# Swapping side chains on a minibinder against a Collinsella DUF7674 protein

The surface this binder covered was mostly helical, a hydrophobic patch bordered by acidic side chains. It belongs to a DUF7674 domain-containing protein from an unclassified Collinsella, and the sequence shown may be just one domain.

Target: MTEHELNAILMDAFPELKEELTLYMEEDGDGMDTGCFLTHEDVLHPFIDQAFKDEDQQILKRVGAYVERLLNLNDEYAENVAIVGIVEWIALDRPPLASLIPFGPKAQAAISEYRAEGNAQ

Starting binder, 68 residues: MSRYEQYLEEAERHLERVMARAAFVLSHGDDDDDEERERVLRKLRKALFLYLTARRKYWWHERRRRRR

Backbone model:
Amino acid sequence: MTEHELNAILMDAFPELKEELTLYMEEDGDGMDTGCFLTHEDVLHPFIDQAFKDEDQQILKRVGAYVERLLNLNDEYAENVAIVGIVEWIALDRPPLASLIPFGPKAQAAISEYRAEGNAQ
Amino acid sequence: MSRYEQYLEEAERHLERVMARAAFVLSHGDDDDDEERERVLRKLRKALFLYLTARRKYWWHERRRRRR
């Protein structure tokens, strides 16, 4: 899967971000070919943080569904962006969100692994 | 390739592109265009922090893998 295809999936899942993503991609990136770790970290993370602050359960539900959508594509790049770009950040840096976002079974398994690793340290 | 290596490679390529653009703007740009110079330096700072974040995650994962 290409950067273009995955960024298109991001825009489809979160149409509210389309304008901000386009601006980010043109100013900081390579248009639709911008690396997807970058678009998810620099644009999606603040959006999720704001949803948490606003207690917007509909957005948090969509985040959970989005992560499972990526993991169900059976694509290495999409999986790596979902795991490193979203799940790890939530599990290690945003633990309250790990309980509030209704993650599916693949993401829940990854969260459990990160939490076990963090506790053992 | 691990997912942390892929993240680090992407952050590295991005930083390289931003550095090349910054070098061009600072060397060949209009000296009176302070807005573009500041914009380029902000992008460079941001790309550097992203790279250092990806690098830290890569080394942290590599250490944990060896302990397993």

The binder's first helix lay across the target's Phe37, Leu38 and Val84, while its second offered positive charges to the target's Asp42, Glu88 and Glu117. All structures and binding effects here were computed, and none was measured. Each trial swapped residues in the running best, initially the starting binder.

## Trial 1: methionine 1 to leucine, tyrosine 4 to methionine

Bottom line on these swaps: poorer predicted binding. Met1 had only grazed the target, whereas Tyr4 had rested on the target's Val84 and hydrogen-bonded to its Tyr114. The variant could not be placed reliably. Losing the ring and hydroxyl was the likelier cause, though neither swap was tried alone.

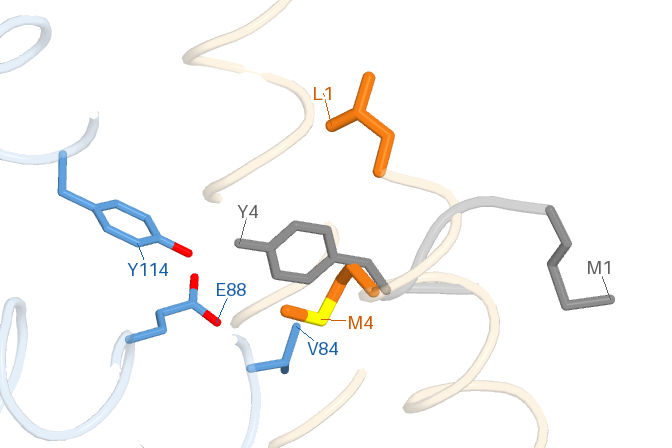
Tyrosine 4 to methionine and methionine 1 to leucine near Val84, Glu88 and Tyr114, with old side chains gray, new ones orange and target residues blue. In every panel, a dashed line is a polar contact in that particular model; only those that persist from model to model count as bonds in the text.

## Trial 2: glutamate 10 to serine, arginine 13 to tryptophan, lysine 57 to arginine, arginine 64 to tyrosine

For this set, predicted binding was steady. Ser10 lost glutamate's hydrogen bonds to the target, Trp13 made little contact, and Tyr64 gave up a salt bridge to the target's Glu117. Arg57, however, paired with the target's Asp93 as well as Glu88, perhaps offsetting those losses. The set was not kept.

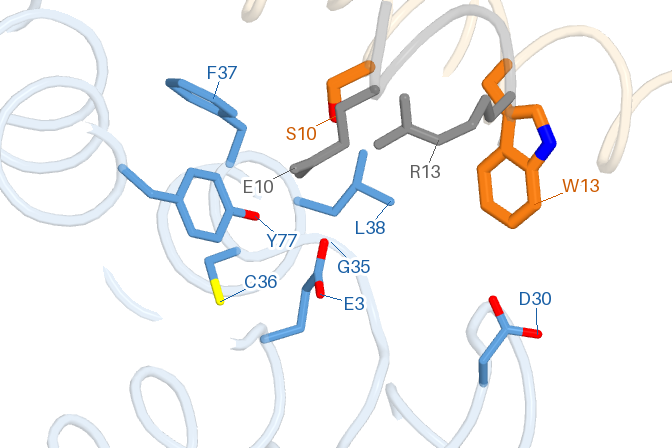
Glutamate 10 to serine and arginine 13 to tryptophan near the target's Glu3, Asp30 and Phe37.

## Trial 3: tyrosine 7 to glycine

My read on this swap: probably a loss in predicted affinity. Tyr7, in the first helix, had covered the target's Phe37 and Val84 and hydrogen-bonded to its Glu41. Glycine offers no side chain and tends to destabilize helices, and either could explain why no dependable pose emerged.

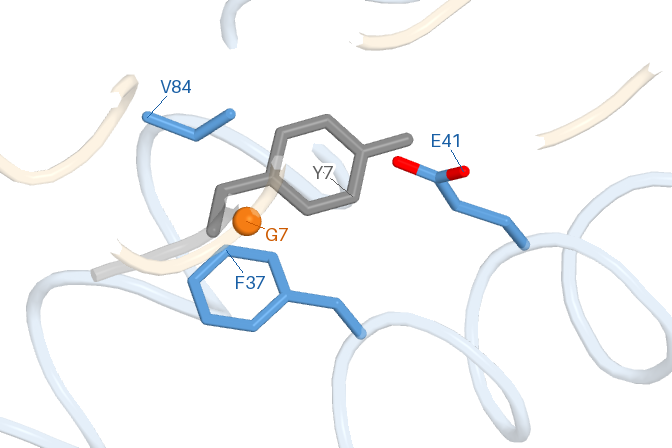
Tyrosine 7 to glycine beside the target's Phe37, Glu41 and Val84.

## Trial 4: tyrosine 7 to phenylalanine, glutamate 10 to aspartate

Modelled binding with this pair worsened, and the pose was uncertain. Phenylalanine lacks the hydroxyl that had reached the target's Glu41. Aspartate may be too short to copy Glu10's hydrogen bonds to the target's Tyr77 and the backbone of Cys36, Phe37 and Leu38. Either could have been responsible.

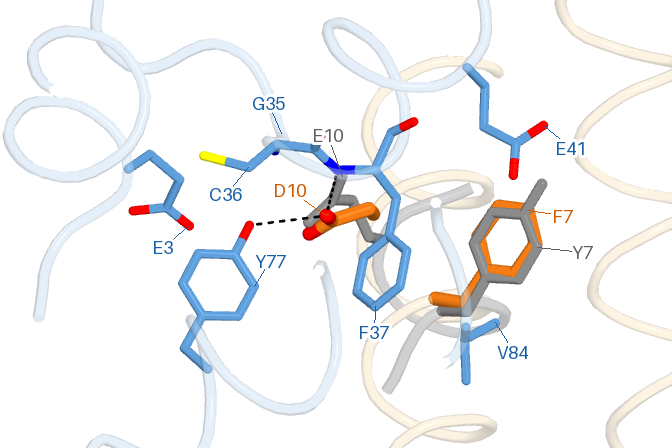
Tyrosine 7 to phenylalanine and glutamate 10 to aspartate near the target's Cys36, Phe37, Glu41 and Tyr77.

## Trial 5: glutamine 6 to asparagine, tryptophan 60 to glutamate

Bottom line on these swaps: predicted binding was essentially unaffected. The shorter Asn6 preserved glutamine's contacts with the target's Phe37, Tyr77 and Asn80. Glu60 lost tryptophan's contact with the target's terminal Gln121, apparently at little cost. Neither was kept.

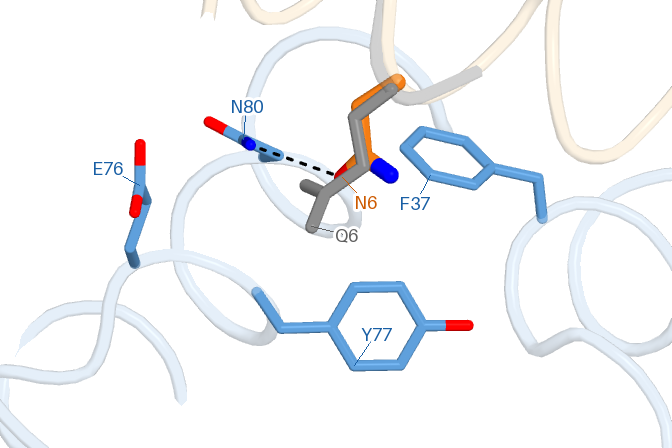
Glutamine 6 to asparagine among the target's Phe37, Tyr77 and Asn80.

## Trial 6: tryptophan 60 to isoleucine, arginine 68 to glutamine

For this pair, computed binding stayed level, and the running best stood. Ile60 also let go of the target's Gln121, again suggesting a dispensable contact. The binder's last residue made no lasting contact in either form.

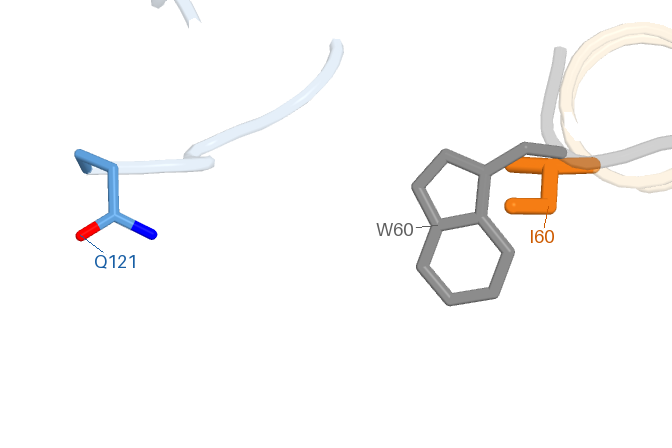
Tryptophan 60 to isoleucine near the target's Gln121.

## Trial 7: glutamate 5 to lysine, arginine 39 to lysine

My read on these swaps: probably a gain in predicted affinity, and both were carried forward. Lys39, in the second helix, formed a salt bridge with the target's Glu27 that arginine had not. Lys5 stayed off the interface but made the binder more positive, which may suit this acidic target. An unfavorable approach between the binder's Glu10 and the target's Glu3 also disappeared.

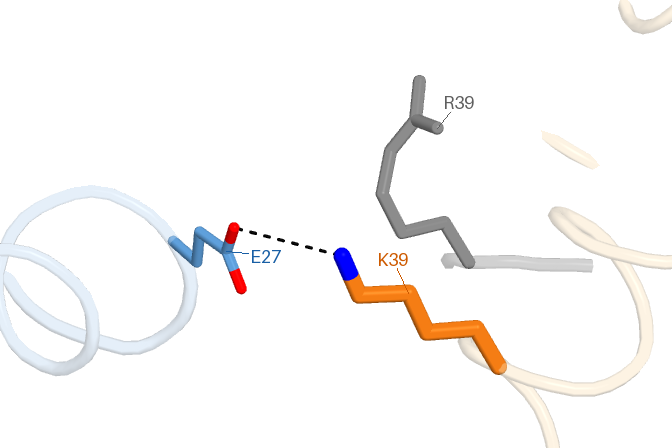
Arginine 39 to lysine beside the target's Glu27.

## Trial 8: lysine 46 to histidine

Predicted binding with histidine improved, and the swap was kept. Lys46 had formed a salt bridge with the target's Asp42, while His46 hydrogen-bonded to that residue and lay against it. A compact ring may fit here better than a long, flexible charged chain.

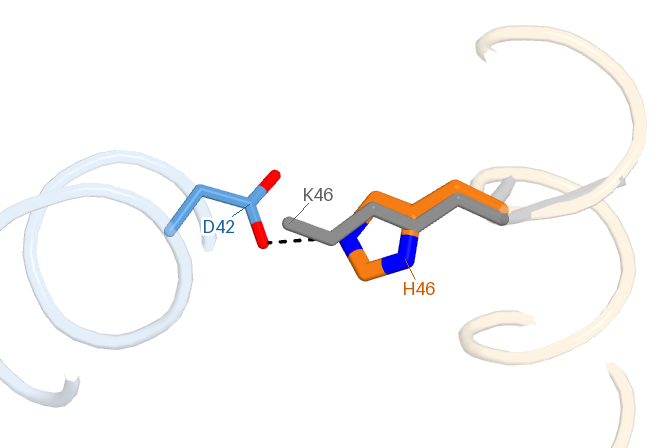
Lysine 46 to histidine beside the target's Asp42.

## Trial 9: glutamate 10 to valine

Bottom line on valine: poorer modelled binding. It still touched the target's Gly35, Phe37 and Leu38, but could not hydrogen-bond to their stretch of backbone or to Tyr77. Backbone amides at a helix's start welcome a carboxylate, which probably explains an acid's value here. Serine had been tolerated, but only alongside potentially compensating swaps.

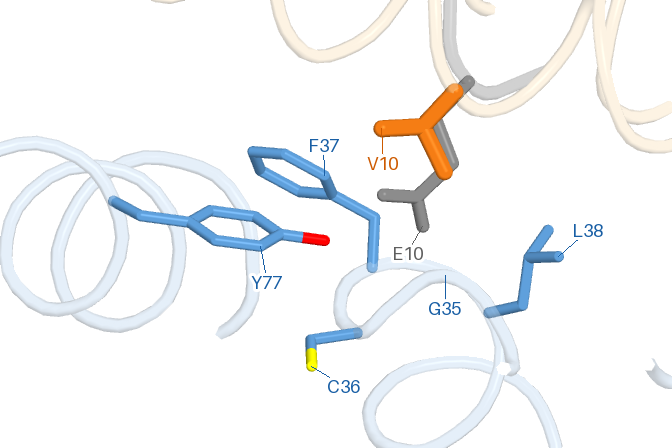
Glutamate 10 to valine against the target's Gly35 to Leu38 and Tyr77.

## Trial 10: tyrosine 4 to arginine, lysine 43 to histidine

For this pair, predicted binding was far lower, with no trustworthy pose. Tyr4 had lain on the target's Val84 and hydrogen-bonded to its Glu88 and Tyr114, while Lys43 had bridged its Glu27 and Asp28. Removing an aromatic ring and a dependable positive charge together may have loosened both helices.

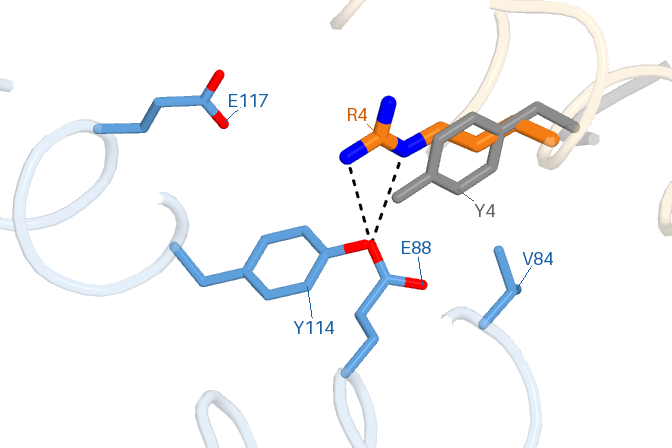
Tyrosine 4 to arginine near the target's Val84, Glu88 and Tyr114.

## Trial 11: lysine 57 to leucine, arginine 64 to phenylalanine

My read on these swaps: probably a loss in computed affinity. Leu57 abandoned the salt bridge to the target's Glu88, and Phe64 moved from the target's Glu117 to Gln121. Hydrocarbon side chains seemed poor partners for this acidic edge.

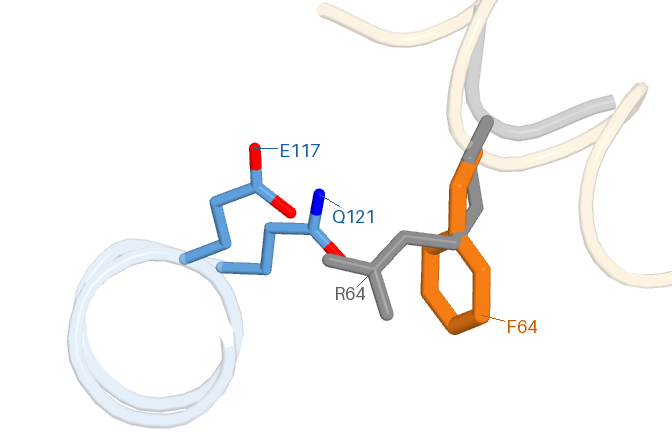
Arginine 64 to phenylalanine near the target's Glu117 and Gln121.

## Trial 12: methionine 1 to proline, histidine 14 to asparagine

Predicted binding with this pair improved, making it the running best. Asn14 sat against the target's Leu38 as histidine had, and the binder's first residue stayed clear of the target. The contacts did not explain the gain.

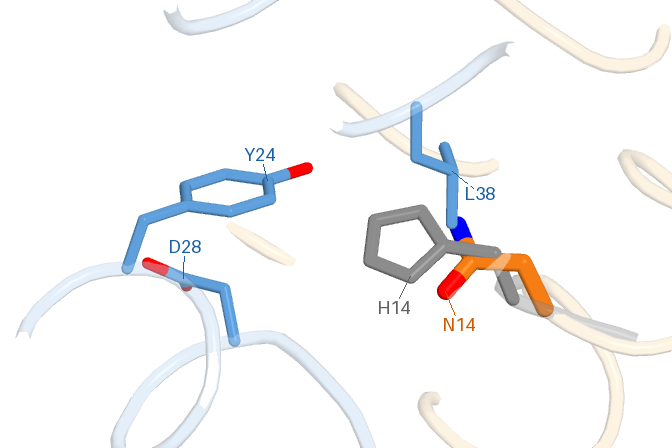
Histidine 14 to asparagine near the target's Tyr24, Asp28 and Leu38.

## Trial 13: glutamine 6 to alanine, alanine 11 to methionine

Bottom line on these swaps: modelled binding was about the same, and neither was kept. Ala6 lost glutamine's packing and its hydrogen bond to the target's Asn80. Met11 reached the target's hydrophobic Phe37 and Leu38, which alanine had not, without a net benefit.

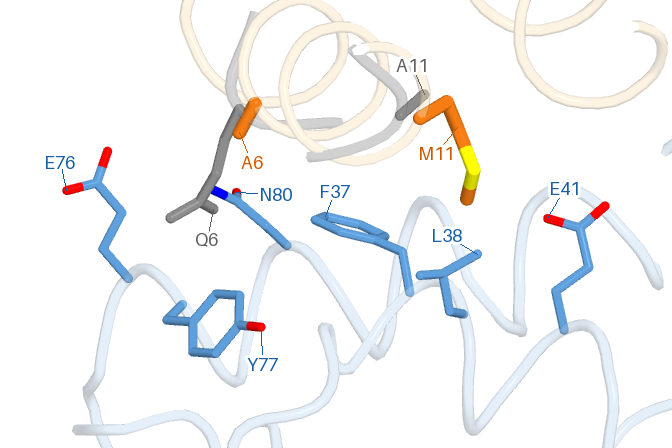
Glutamine 6 to alanine and alanine 11 to methionine near the target's Phe37, Leu38 and Asn80.

## Trial 14: arginine 3 to lysine, glutamine 6 to leucine, arginine 17 to histidine, lysine 57 to isoleucine

For this set, predicted binding was far lower, and the binder adopted a different pose. Lys3 paired with the target's Glu76 instead of Glu79, while Leu6 and His17 lost contact. Ile57 left the target's Glu88 for its Phe37 and Val84. Removing charges that had held the binder in register may have allowed the move.

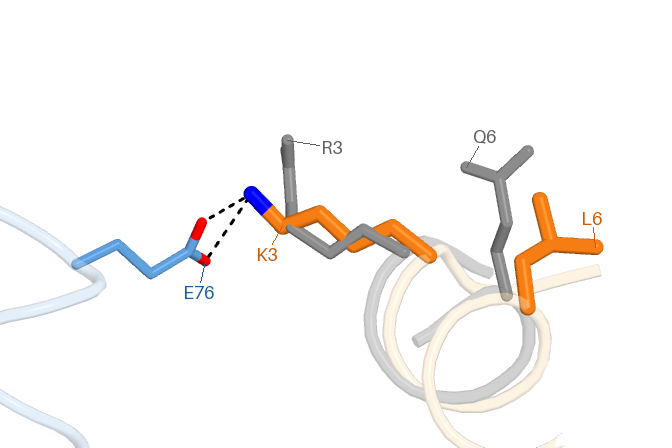
Arginine 3 to lysine and glutamine 6 to leucine near the target's Glu76, with the old binder laid onto the new pose.

## Trial 15: asparagine 14 to aspartate, arginine 17 to glutamine, arginine 21 to glutamine, lysine 43 to arginine

My read on this set: probably a large loss in predicted affinity. Asp14 stayed on the target's Leu38, and Arg43 maintained a salt bridge to its Asp28. The glutamines, however, lost the arginines' bonds to the target's Glu27, Asp28 and Asp30. Shedding positive charge while adding an acid plausibly hurt beside this negative stretch.

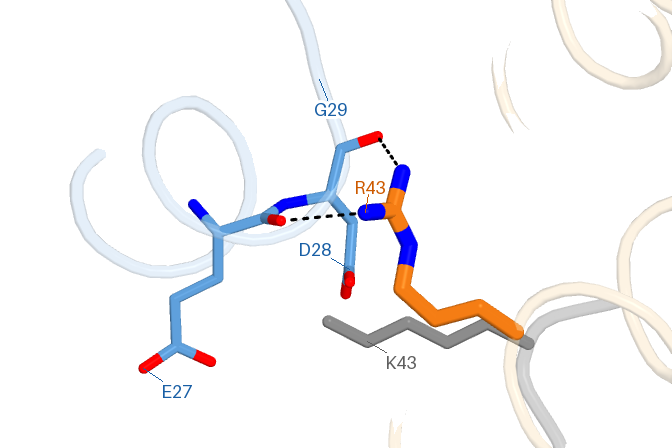
Lysine 43 to arginine beside the target's Glu27, Asp28 and Gly29.

## Trial 16: serine 2 to asparagine, arginine 17 to lysine, glutamate 36 to leucine, arginine 66 to alanine

Computed binding with this set improved, and all four were carried forward. Lys17 formed salt bridges with the target's Asp28 and Asp30, where arginine had bridged only Asp30. Asn2 lost serine's hydrogen bond to the target's Glu76, and binder positions 36 and 66 remained off the interface. The binder's Arg3 also turned toward the target's Tyr114 and Glu117, so the credit could not be assigned.

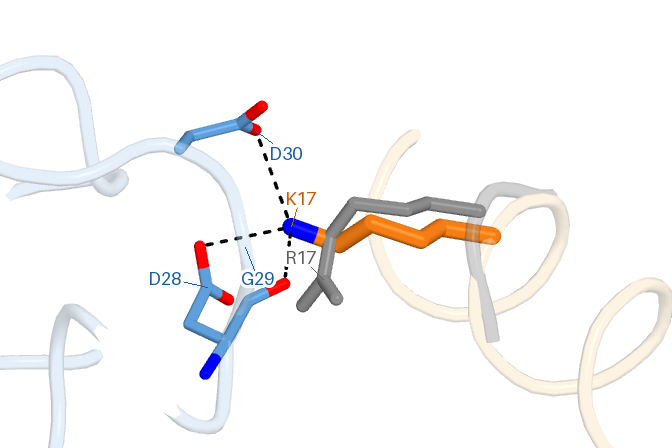
Arginine 17 to lysine beside the target's Asp28, Gly29 and Asp30.

## Trial 17: asparagine 14 to valine, histidine 46 to arginine

Bottom line on these swaps: poorer predicted binding. Val14 still met the target's Leu38. Arg46 formed salt bridges with the target's Glu41 and Asp42 but lost histidine's packing. This echoed the preference for histidine over lysine, although valine may have contributed.

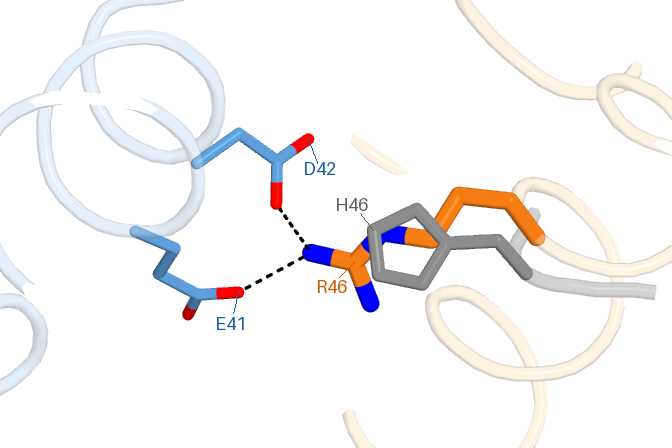
Histidine 46 to arginine beside the target's Glu41 and Asp42.

## Trial 18: glutamine 6 to alanine, arginine 37 to histidine

For this pair, modelled binding was steady, and the running best stood. Ala6 gave up packing against the target's Phe37 and Tyr77, and binder position 37 stayed off the interface. With no Met11 to compensate this time, Gln6 looked fairly expendable.

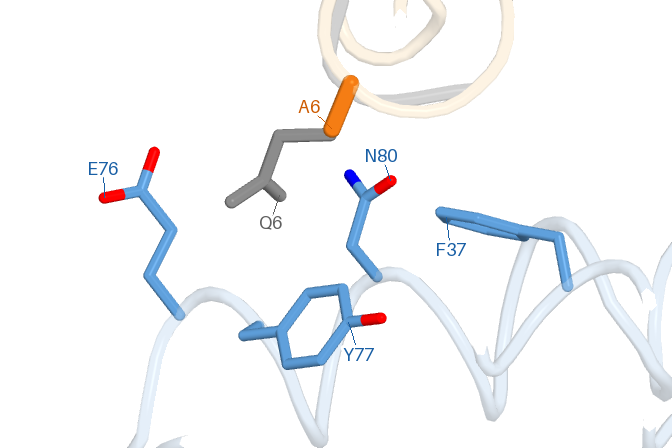
Glutamine 6 to alanine near the target's Phe37, Tyr77 and Asn80.

## Trial 19: arginine 3 to alanine, lysine 17 to arginine, lysine 57 to tyrosine, tryptophan 60 to leucine

My read on this set: probably a loss in predicted affinity, with a shifted pose. Ala3, Arg17 and Tyr57 lost their predecessors' salt bridges to the target's Glu117, Asp28, Asp30 and Glu88. Tyr57 and Leu60 found new packing around the target's Leu92, which apparently did not make up the difference.

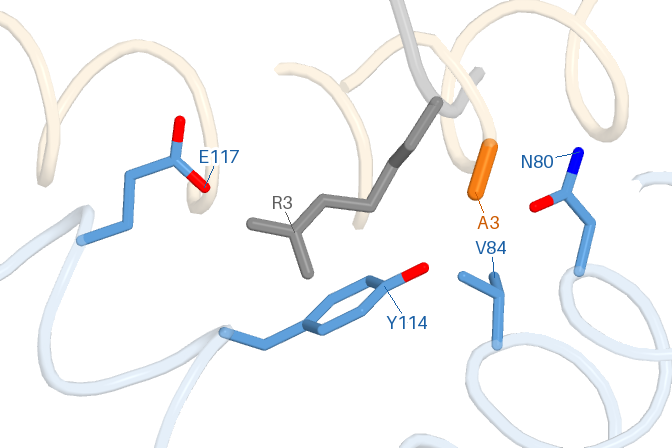
Arginine 3 to alanine near the target's Asn80, Val84, Tyr114 and Glu117.

## What this target wants from a binder

The overall best came from trial 16 and combined the swaps of trials 7, 8, 12 and 16. It was predicted to bind far better than the starting binder, with a confidently modelled interface.

Final binder: PNRYKQYLEEAERNLEKVMARAAFVLSHGDDDDDELREKVLRKLRHALFLYLTARRKYWWHERRRARR

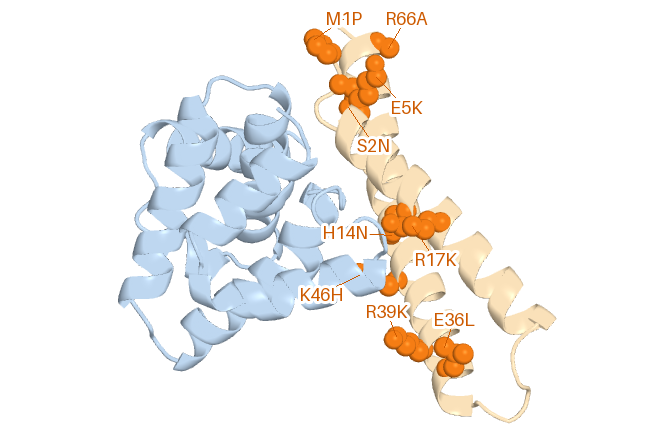
The final complex, with the target pale blue, the binder pale orange and side chains that differ from the start as orange spheres.

The predictions favored keeping the binder's Tyr4 and Tyr7 over the target's hydrophobic patch, and its Glu10 against the backbone of the target's Cys36 to Leu38. Around that core they favored positive side chains: Lys17, Arg21, Lys39 and Lys43 facing the target's Glu27, Asp28 and Asp30, Lys57 facing Glu88, and Arg3 facing Glu117. Opposite the target's Asp42, they preferred a compact histidine at binder position 46. Binder positions 6 and 60 looked tolerant.

The predictions argued against replacing the core tyrosines, giving up Glu10's hydrogen bonds, or trading the surrounding positive charges for neutral or hydrophobic groups. The evidence was clearest for binder positions 7, 10 and 46, which were each tested alone.